# Side-chain swaps in a nanobody against a NIPSNAP domain

Our target was a NIPSNAP domain-containing protein from the PVC group: MSRIVSIHEYELRPGVDPAEFERAVLRYWGEGRPHLPGLEDRWLLKGIKGHRCGRYAAVWIYRDRVSWEAVWGPPDRPVDRRGYPPEWIAWEEFIGQFLDRDPDRIVFSVYEVCR

We started from this nanobody, numbered sequentially along its chain: QVQLVESGGGLVQAGGSLRLSCAASGNIFSISRMGWYRQTPGSQRELVATINSGGSNSAGNTNYVDSVKGRFTISGDNAKNTVYLQMSSLKPEDTAVYYCNLRAFLAGSGRAYDYWGQGTQVTVSS

Modelled complex:
């Protein structure tokens, strides 16, 4: 079963200190939150080259397609927001404090590993 | 399901003022934009004003169509999940049905979606 990798590219709102953002996210995750079924790992990435230089992404790694779909629904029929895990909603409220709130400037992409 | 409830429309003389309100029922969205569009018969809906929501204050980025700059002010109240459009110095050409819009980023879909209210009539007489 292939792992699923979800990549969330963030835009910080003007005035946010990047070091404060990094510490806040890593502290939040260090407390084990959010708990998501099938989630195996998560990484906070800072761009060091290219158009994402100095910008952040979160990477979420799920055990397999079945585990990911149990949380989010199949790609062509995603779960309604009322069905989101409560810990994901809490995470969104937390991370939203740091983010540019323009809904058209956030990019989420989900990949299946081809190995 | 998200529902948007508009209020505050009506009839007013040119030069007058109105305040539109839009309350969003359902979940609070951390990354979203609320705003107002207007439409006259036979035309497409026109953007009037937007505000990005979900911050510590309702002072997120705002955007206005040029014809209303300096006359209309959009503001938000995160505690009530509500946005307001304060319309001043109203002109007959502002007569339209005003629609509330919520554009919210949905993590499960990985994209933004639009929600619309039913519209409220604003009529500005000479």
């Amino acid at each position: 079963m292939s792992r699923i990798v979800s990549i969330h590219e963030y835009e910080l709102r003007p005035g946010v200190d990047p070091a404060e953002f990094e510490r806040a996210v890593l502290r939040y995750w260090g407390e084990g939150r959010p708990h998501l079924p099938g989630l195996e790992d998560r990484w906070l990435l800072k761009g060091i080259k290219g158009h994402r230089c100095g910008r952040y992404a979160a990477v979420w790694i799920y055990r397999d397609r079945v585990s990911w779909e149990a949380v989010w629904g199949p790609p062509d029929r995603p779960v309604d927001r009322r069905g989101y895990p409560p810990e994901w909603i809490a995470w969104e409220e937390f991370i939203g404090q740091f983010l540019d709130r323009d809904p058209d400037r956030i990019v989420f992409s989900v990949y299946e590993v081809c190995r | 399901q998200v529902q948007l409830v508009e209020s505050g429309g009506g009839l007013v003389q040119a030069g007058g003022s109105l305040r539109l309100s839009c309350a969003a029922s359902g979940n609070i969205f951390s990354i979203s934009r609320m705003g107002w569009y207007r439409q006259t018969p036979g035309s497409q809906r026109e953007l009037v004003a937007t505000i990005n929501s979900g911050g510590s204050n309702s002072a997120g980025n705002t955007n206005y169509v040029d014809s209303v700059k300096g006359r209309f002010t959009i503001s938000g109240d995160n505690a009530k999940n509500t946005v307001y459009l304060q319309m001043s110095s109203l002109k007959p050409e502002d007569t339209a049905v005003y629609y509330c819009n919520l554009r919210a980023f949905l993590a499960g879909s990985g994209r933004a979606y639009d929600y619309w209210g039913q519209g409220t009539q604003v009529t500005v007489s000479s």

All structures and binding effects here came from computation, not from experiment.

## R103Y/S109N

We began in the binder's CDR3. Arg103 formed a salt bridge with target Asp104 and leaned on Pro103, while binder Ser109 rested against target Pro78. Predicted binding was sharply reduced, and the design could not be placed reliably. Losing a positive charge beside an aspartate was a plausible cause, though either swap could have contributed.

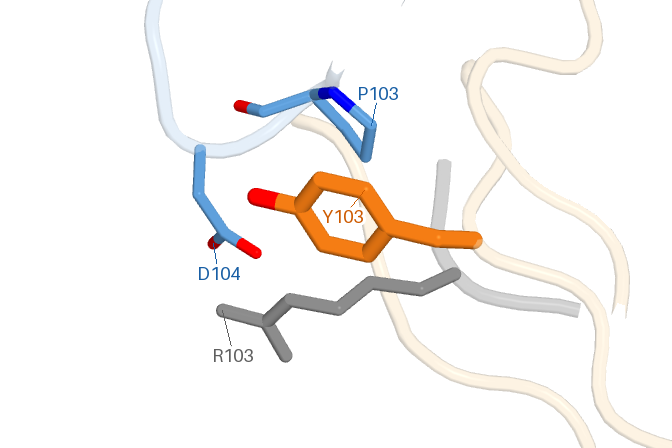
R103Y near target Pro103 and Asp104, laid onto the earlier pose, with the old side chain gray, the new one orange and target residues blue. Here and below, any dashes link polar atoms that lie close in one sampled model; only those that persist from model to model count as bonds in the text.

## R33Y/S53P

In CDR1, binder Arg33 touched target Pro103 and paired with Asp102 and Asp104. Ser53, in CDR2, only grazed target Arg101. The pair was predicted to be tolerated, ranking about level with the start, which we kept. Tyr33 lay against target Asp102 and Pro103, Pro53 met Arg101, and binder Asn52 gained hydrogen bonds to Asp100 and Arg101. These contacts may have offset the lost salt bridges.

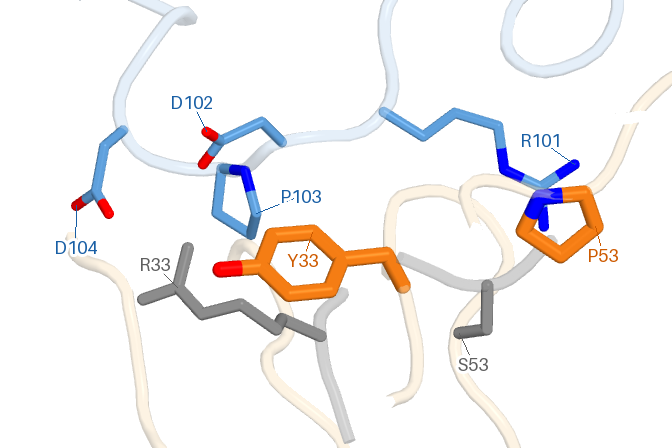
R33Y/S53P beside target Arg101, Asp102, Pro103 and Asp104.

## I31T/A104S

Binder Ile31 nestled among target Arg101, Pro103 and Ile106, whereas Ala104 hardly reached target Pro103. This design ranked far lower, with no dependable pose to inspect. Both swaps added hydroxyls, and I suspect that the smaller, more polar threonine suited its hydrophobic surroundings poorly.

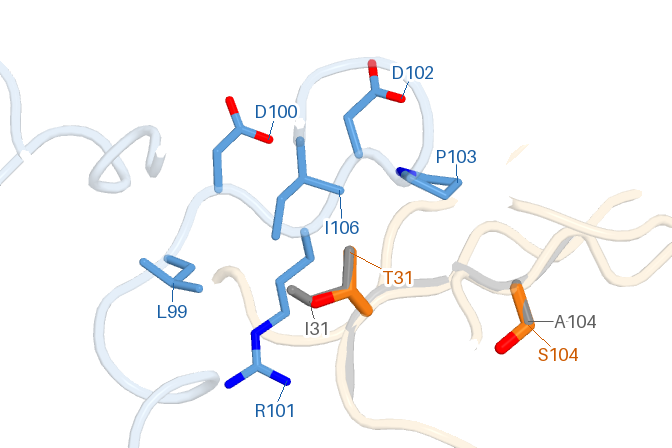
I31T/A104S laid onto the earlier pose, near target Leu99, Arg101, Pro103 and Ile106.

## F105L/S109I

Back in CDR3, Phe105 lay across target Pro103, Ile106 and Phe108, and binder Ser109 touched target Pro78. The modelled interface deteriorated badly. Yet Leu105 and Ile109 kept the same partners, so the contacts did not explain the drop. Perhaps leucine covered the patch less fully than a flat ring.

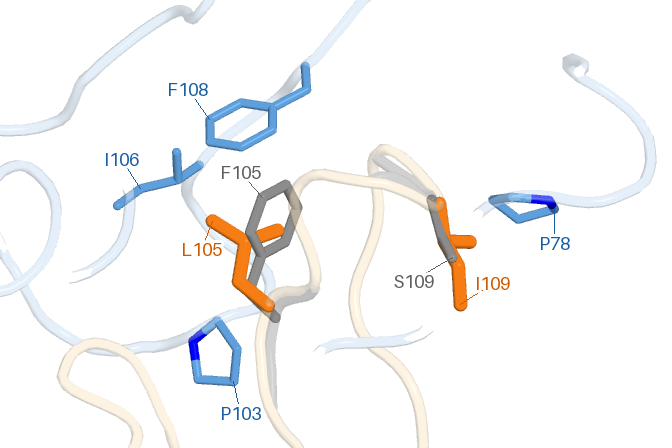
F105L/S109I with target Pro78, Pro103, Ile106 and Phe108.

## F29D/A107K

Binder Phe29 rested on target Arg81. Binder Ala107 sat among the target's aromatic Tyr84, Trp88 and Phe108, its backbone hydrogen-bonded to Tyr84. These swaps were predicted to be very damaging, and the binder's placement became uncertain. A long, charged lysine may have fitted badly among those rings, although removing Phe29 could also have mattered.

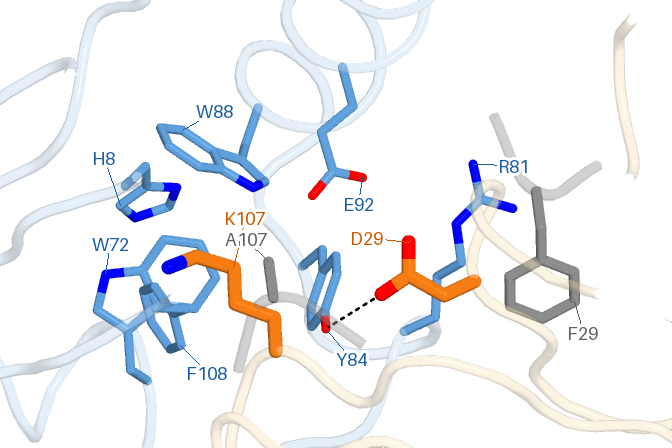
F29D/A107K with target Arg81, Tyr84, Trp88 and Phe108.

## S30W/S32A

Next came two CDR1 serines. Ser30 touched target Glu92 and hydrogen-bonded to its backbone, while Ser32 shared a backbone hydrogen bond with target Arg101. Predicted binding improved, and this became the running best.

Trp30 kept the bond to Glu92, added one from its backbone to Arg101, and spread over target Ile95, Leu99, Ile106 and Phe108. Ala32 lost the serine's backbone bond and only brushed the target. Burying more hydrophobic surface probably helped, though the swaps were never separated.

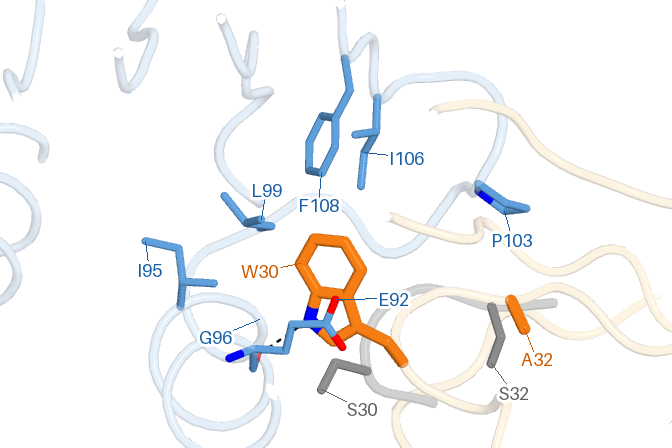
S30W/S32A with target Glu92, Ile95, Leu99, Pro103, Ile106 and Phe108.

## I31F/A107S

In that design, binder Ile31 contacted target Leu99, Arg101, Asp102, Pro103 and Ile106. Binder Ala107 touched target Tyr84 and Phe108, still bonding to Tyr84 through its backbone. The new pair was predicted to strengthen binding, so we carried both swaps forward.

Phe31 reached target Glu92 and Gly96 while retaining Leu99, Arg101 and Ile106. Binder Trp30 moved from Ile95 and Leu99 toward Glu93, and Ala32 recovered its backbone bond to Arg101. Ser107 kept the Tyr84 bond, touched target Trp72, and hydrogen-bonded to Trp88 and Glu92. A ring filling the hydrophobic patch and a small hydroxyl finding partners could both have helped.

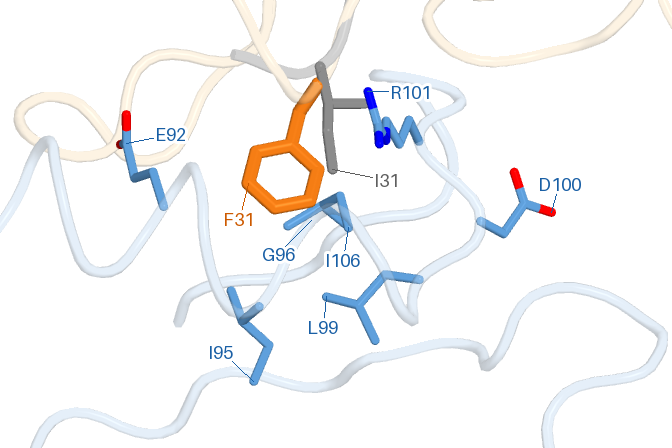
I31F among target Glu92, Gly96, Leu99, Arg101 and Ile106.

## R33K/A112K

Binder Arg33 still bridged target Asp102 and Asp104, and Ala112 in CDR3 touched target Pro103. With two lysines, the design ranked lower than the running best. Lys33 preserved the salt bridges, and Lys112 added contact with target Asp104 and a hydrogen bond to the Ile106 backbone. However, binder Phe29, Phe31 and Ser107 lost touch with target Arg81, Gly96 and Trp72, respectively, which may have outweighed the gains.

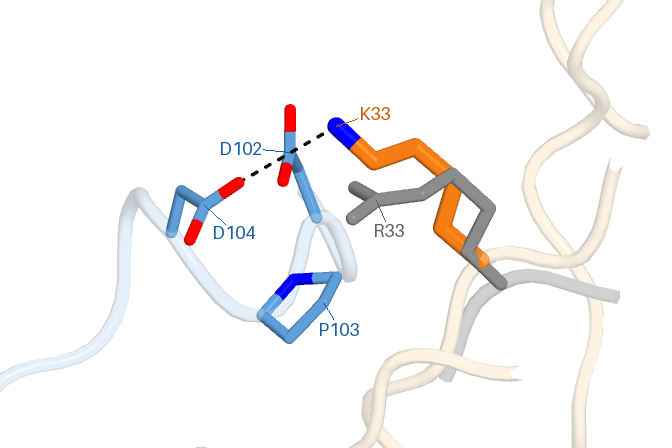
R33K beside target Asp102, Pro103 and Asp104.

## W30Y/G110R

Binder Trp30 now lay on target Glu92 and Glu93, and Gly110 in CDR3 just skimmed target Phe108. Here predicted binding was greatly reduced. Tyr30 actually reached more of the target, hydrogen-bonding to Arg101 and the Glu93 backbone, while Arg110 found no lasting partner. Binder Ser107 lost target Trp88, and Gly108 lost its bond to Tyr84. Replacing the glycine may have disturbed CDR3, but the tyrosine could not be cleared of blame.

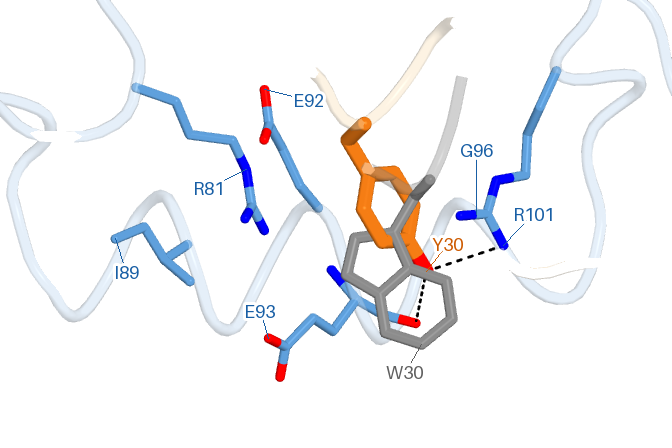
W30Y with target Arg81, Glu92, Glu93, Gly96 and Arg101.

## S53G/L106I

Both of these binder positions were marginal: Ser53 grazed target Arg101, and Leu106 grazed target Tyr84. The design ranked far below the running best. Gly53 and Ile106 made equally faint contacts, so the interface offered no explanation. Extra flexibility in CDR2, or branching close to the CDR3 backbone, might have altered the loops' preferred shapes.

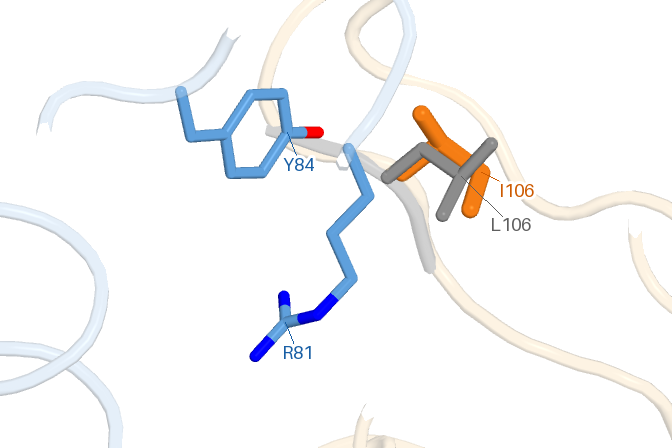
L106I near target Arg81 and Tyr84.

## F31M/F105I

Binder Phe31 spanned target Glu92, Gly96, Leu99, Arg101 and Ile106, while binder Phe105 covered target Pro103, Ile106 and Phe108. Exchanging both rings was predicted to weaken binding substantially. Met31 no longer reached Glu92 or Gly96, Ile105 lost Ile106, and binder Gly108 released target Tyr84. Hydrophobicity alone seemed insufficient, and ring size and shape probably mattered.

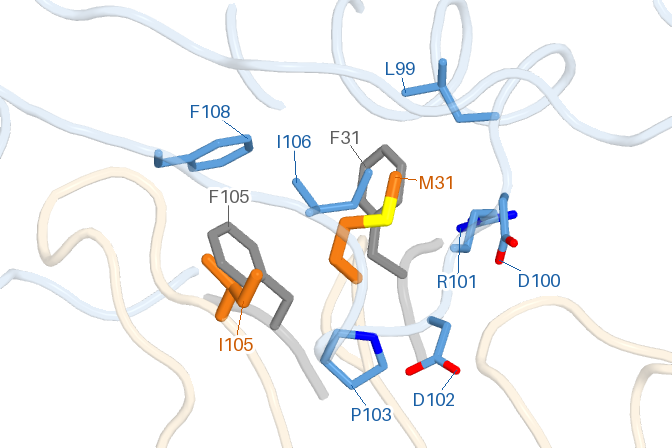
F31M/F105I with target Leu99, Arg101, Pro103, Ile106 and Phe108.

## F31N/F105N

The same two binder rings, which both touched target Ile106, next became asparagines. The modelled interface deteriorated severely. The binder shifted, both asparagines made only glancing contact, and binder Ile28 and Phe29 let go of target Arg81. Small polar amides presumably could not replace the buried surface of the rings.

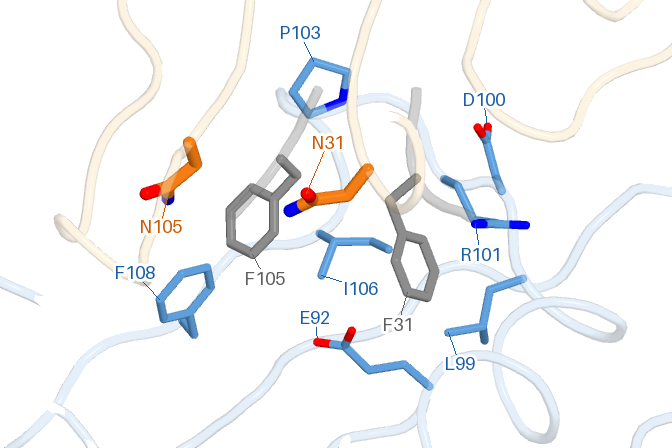
F31N/F105N with target Arg101, Pro103, Ile106 and Phe108.

## W30I/N52I

Binder Trp30 rested on target Glu92 and Glu93, while Asn52 in CDR2 by now had no consistent partner. Two isoleucines were predicted to be advantageous, giving us a new running best.

Ile30 kept both glutamates and added target Arg101, and Ile52 settled against Arg101 and Asp102. Charged residues also have nonpolar stretches, and the isoleucines probably covered these. Either swap could have supplied the gain, but with Phe31 present, position 30 apparently did not need a large ring.

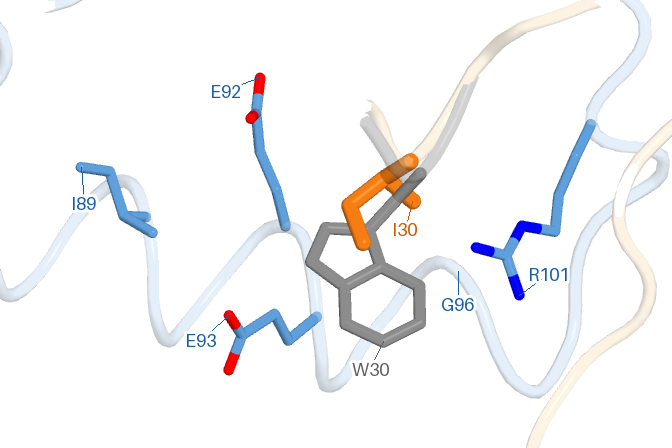
W30I with target Glu92, Glu93, Gly96 and Arg101.

## I30Y/G108D

Binder Ile30 touched target Glu92, Glu93 and Arg101, and the backbone of binder Gly108 hydrogen-bonded to target Tyr84. Predicted binding fell steeply. Tyr30 lost Arg101. Asp108 kept the backbone bond, added another to Tyr84 and touched target Pro78 and Val79, while binder Ser109 lost Pro78. The loop may have needed glycine's flexibility, although this was also the second time Tyr30 had accompanied a large drop.

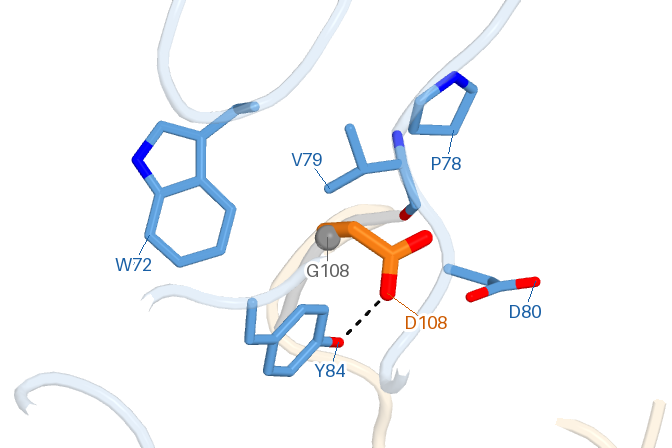
G108D beside target Pro78, Val79 and Tyr84.

## F31L/S107K

Binder Phe31 lay against target Gly96, Leu99, Arg101 and Ile106. Binder Ser107 sat by target Trp72 and hydrogen-bonded to Tyr84, Trp88 and Glu92. This combination was predicted to be highly damaging. Leu31 retained only Arg101 and Ile106. Lys107 stretched to target His8 and Phe108 but lacked the bonds to Trp88 and Glu92, and binder Ala32 and Gly108 lost their backbone bonds. Leucine was likely too small for its site, lysine too long, or both.

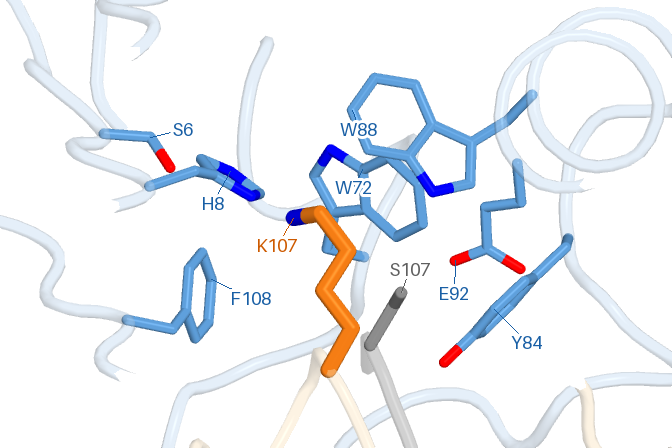
S107K among target His8, Trp72, Tyr84, Trp88, Glu92 and Phe108.

## R33M/F105V

Binder Arg33 paired with target Asp102 and Asp104, and binder Phe105 covered target Pro103, Ile106 and Phe108. The resulting design ranked much lower. Met33 kept only Pro103, Val105 retained the ring's partners, and binder Gly108 lost its bond to target Tyr84. Since an earlier design had tolerated losing these salt bridges, I suspect the smaller side chain at 105, though methionine may have added to the cost.

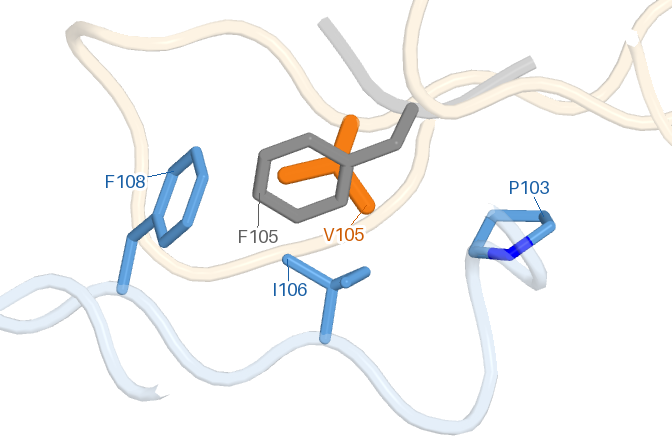
F105V against target Pro103, Ile106 and Phe108.

## F105P/G108L

Within CDR3, Phe105 sat on target Pro103, Ile106 and Phe108, and binder Gly108 held target Tyr84 through its backbone. These swaps were predicted to weaken binding considerably. The pose moved: Pro105 lost target Phe108, which Leu108 now touched, and both binder positions 107 and 108 lost their bonds to Tyr84. Adding a rigid proline while removing a glycine probably reshaped the loop.

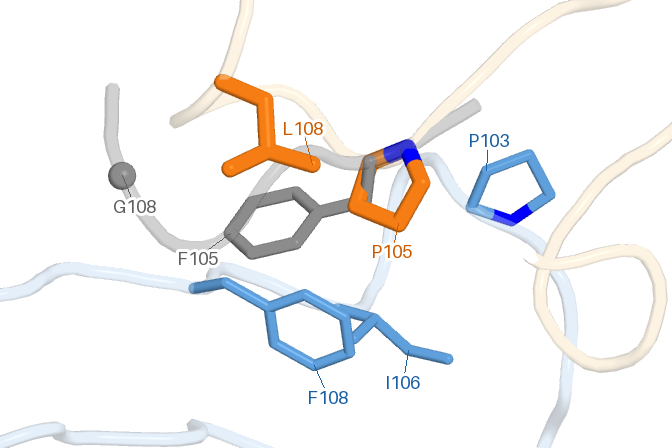
F105P/G108L with target Pro103, Ile106 and Phe108, the old binder laid onto the new pose.

## What this target wants from a binder

The best design overall carried S30I/I31F/S32A/N52I/A107S. It ranked far higher than the start, and its interface was confidently predicted.

Its sequence was: QVQLVESGGGLVQAGGSLRLSCAASGNIFIFARMGWYRQTPGSQRELVATIISGGSNSAGNTNYVDSVKGRFTISGDNAKNTVYLQMSSLKPEDTAVYYCNLRAFLSGSGRAYDYWGQGTQVTVSS

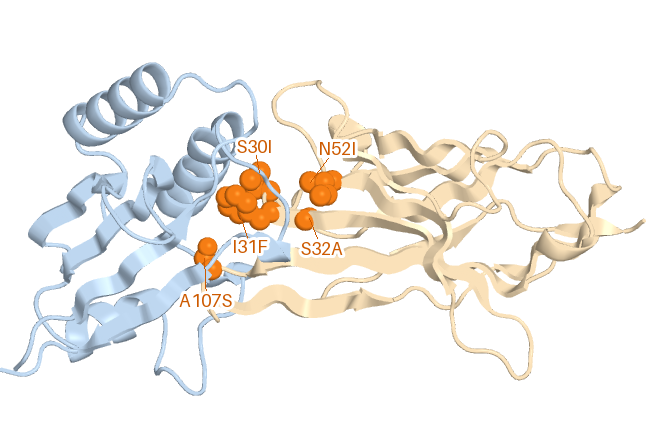
The final complex, with the target pale blue, the binder pale orange and side chains that differ from the start as orange spheres.

So what did the predictions favor? Swaps always came in pairs, so these lessons remain inferences. The clearest preference was for phenylalanine at binder positions 31 and 105, covering the target's hydrophobic surface around Leu99, Pro103, Ile106 and Phe108. Every design that replaced either ring ranked far lower, even with another hydrophobic residue.

Binder position 107 favored a small side chain, with serine able to hydrogen-bond to target Trp88 and Glu92, next to a Gly108 whose backbone held target Tyr84. Around target Arg101, the predictions favored isoleucines at binder positions 30 and 52, with Ala32 supplying a backbone hydrogen bond. Binder Arg33 and Arg103 complemented the acidic patch at target Asp102 and Asp104, although Arg33 was replaceable in one context.

The predictions argued against small polar residues at binder positions 31 and 105, lysine at 107, tyrosine at 30, and replacing the CDR3 glycines. Extra contacts alone did not ensure a higher rank, and even conservative swaps at the edge of the interface could carry a large predicted cost.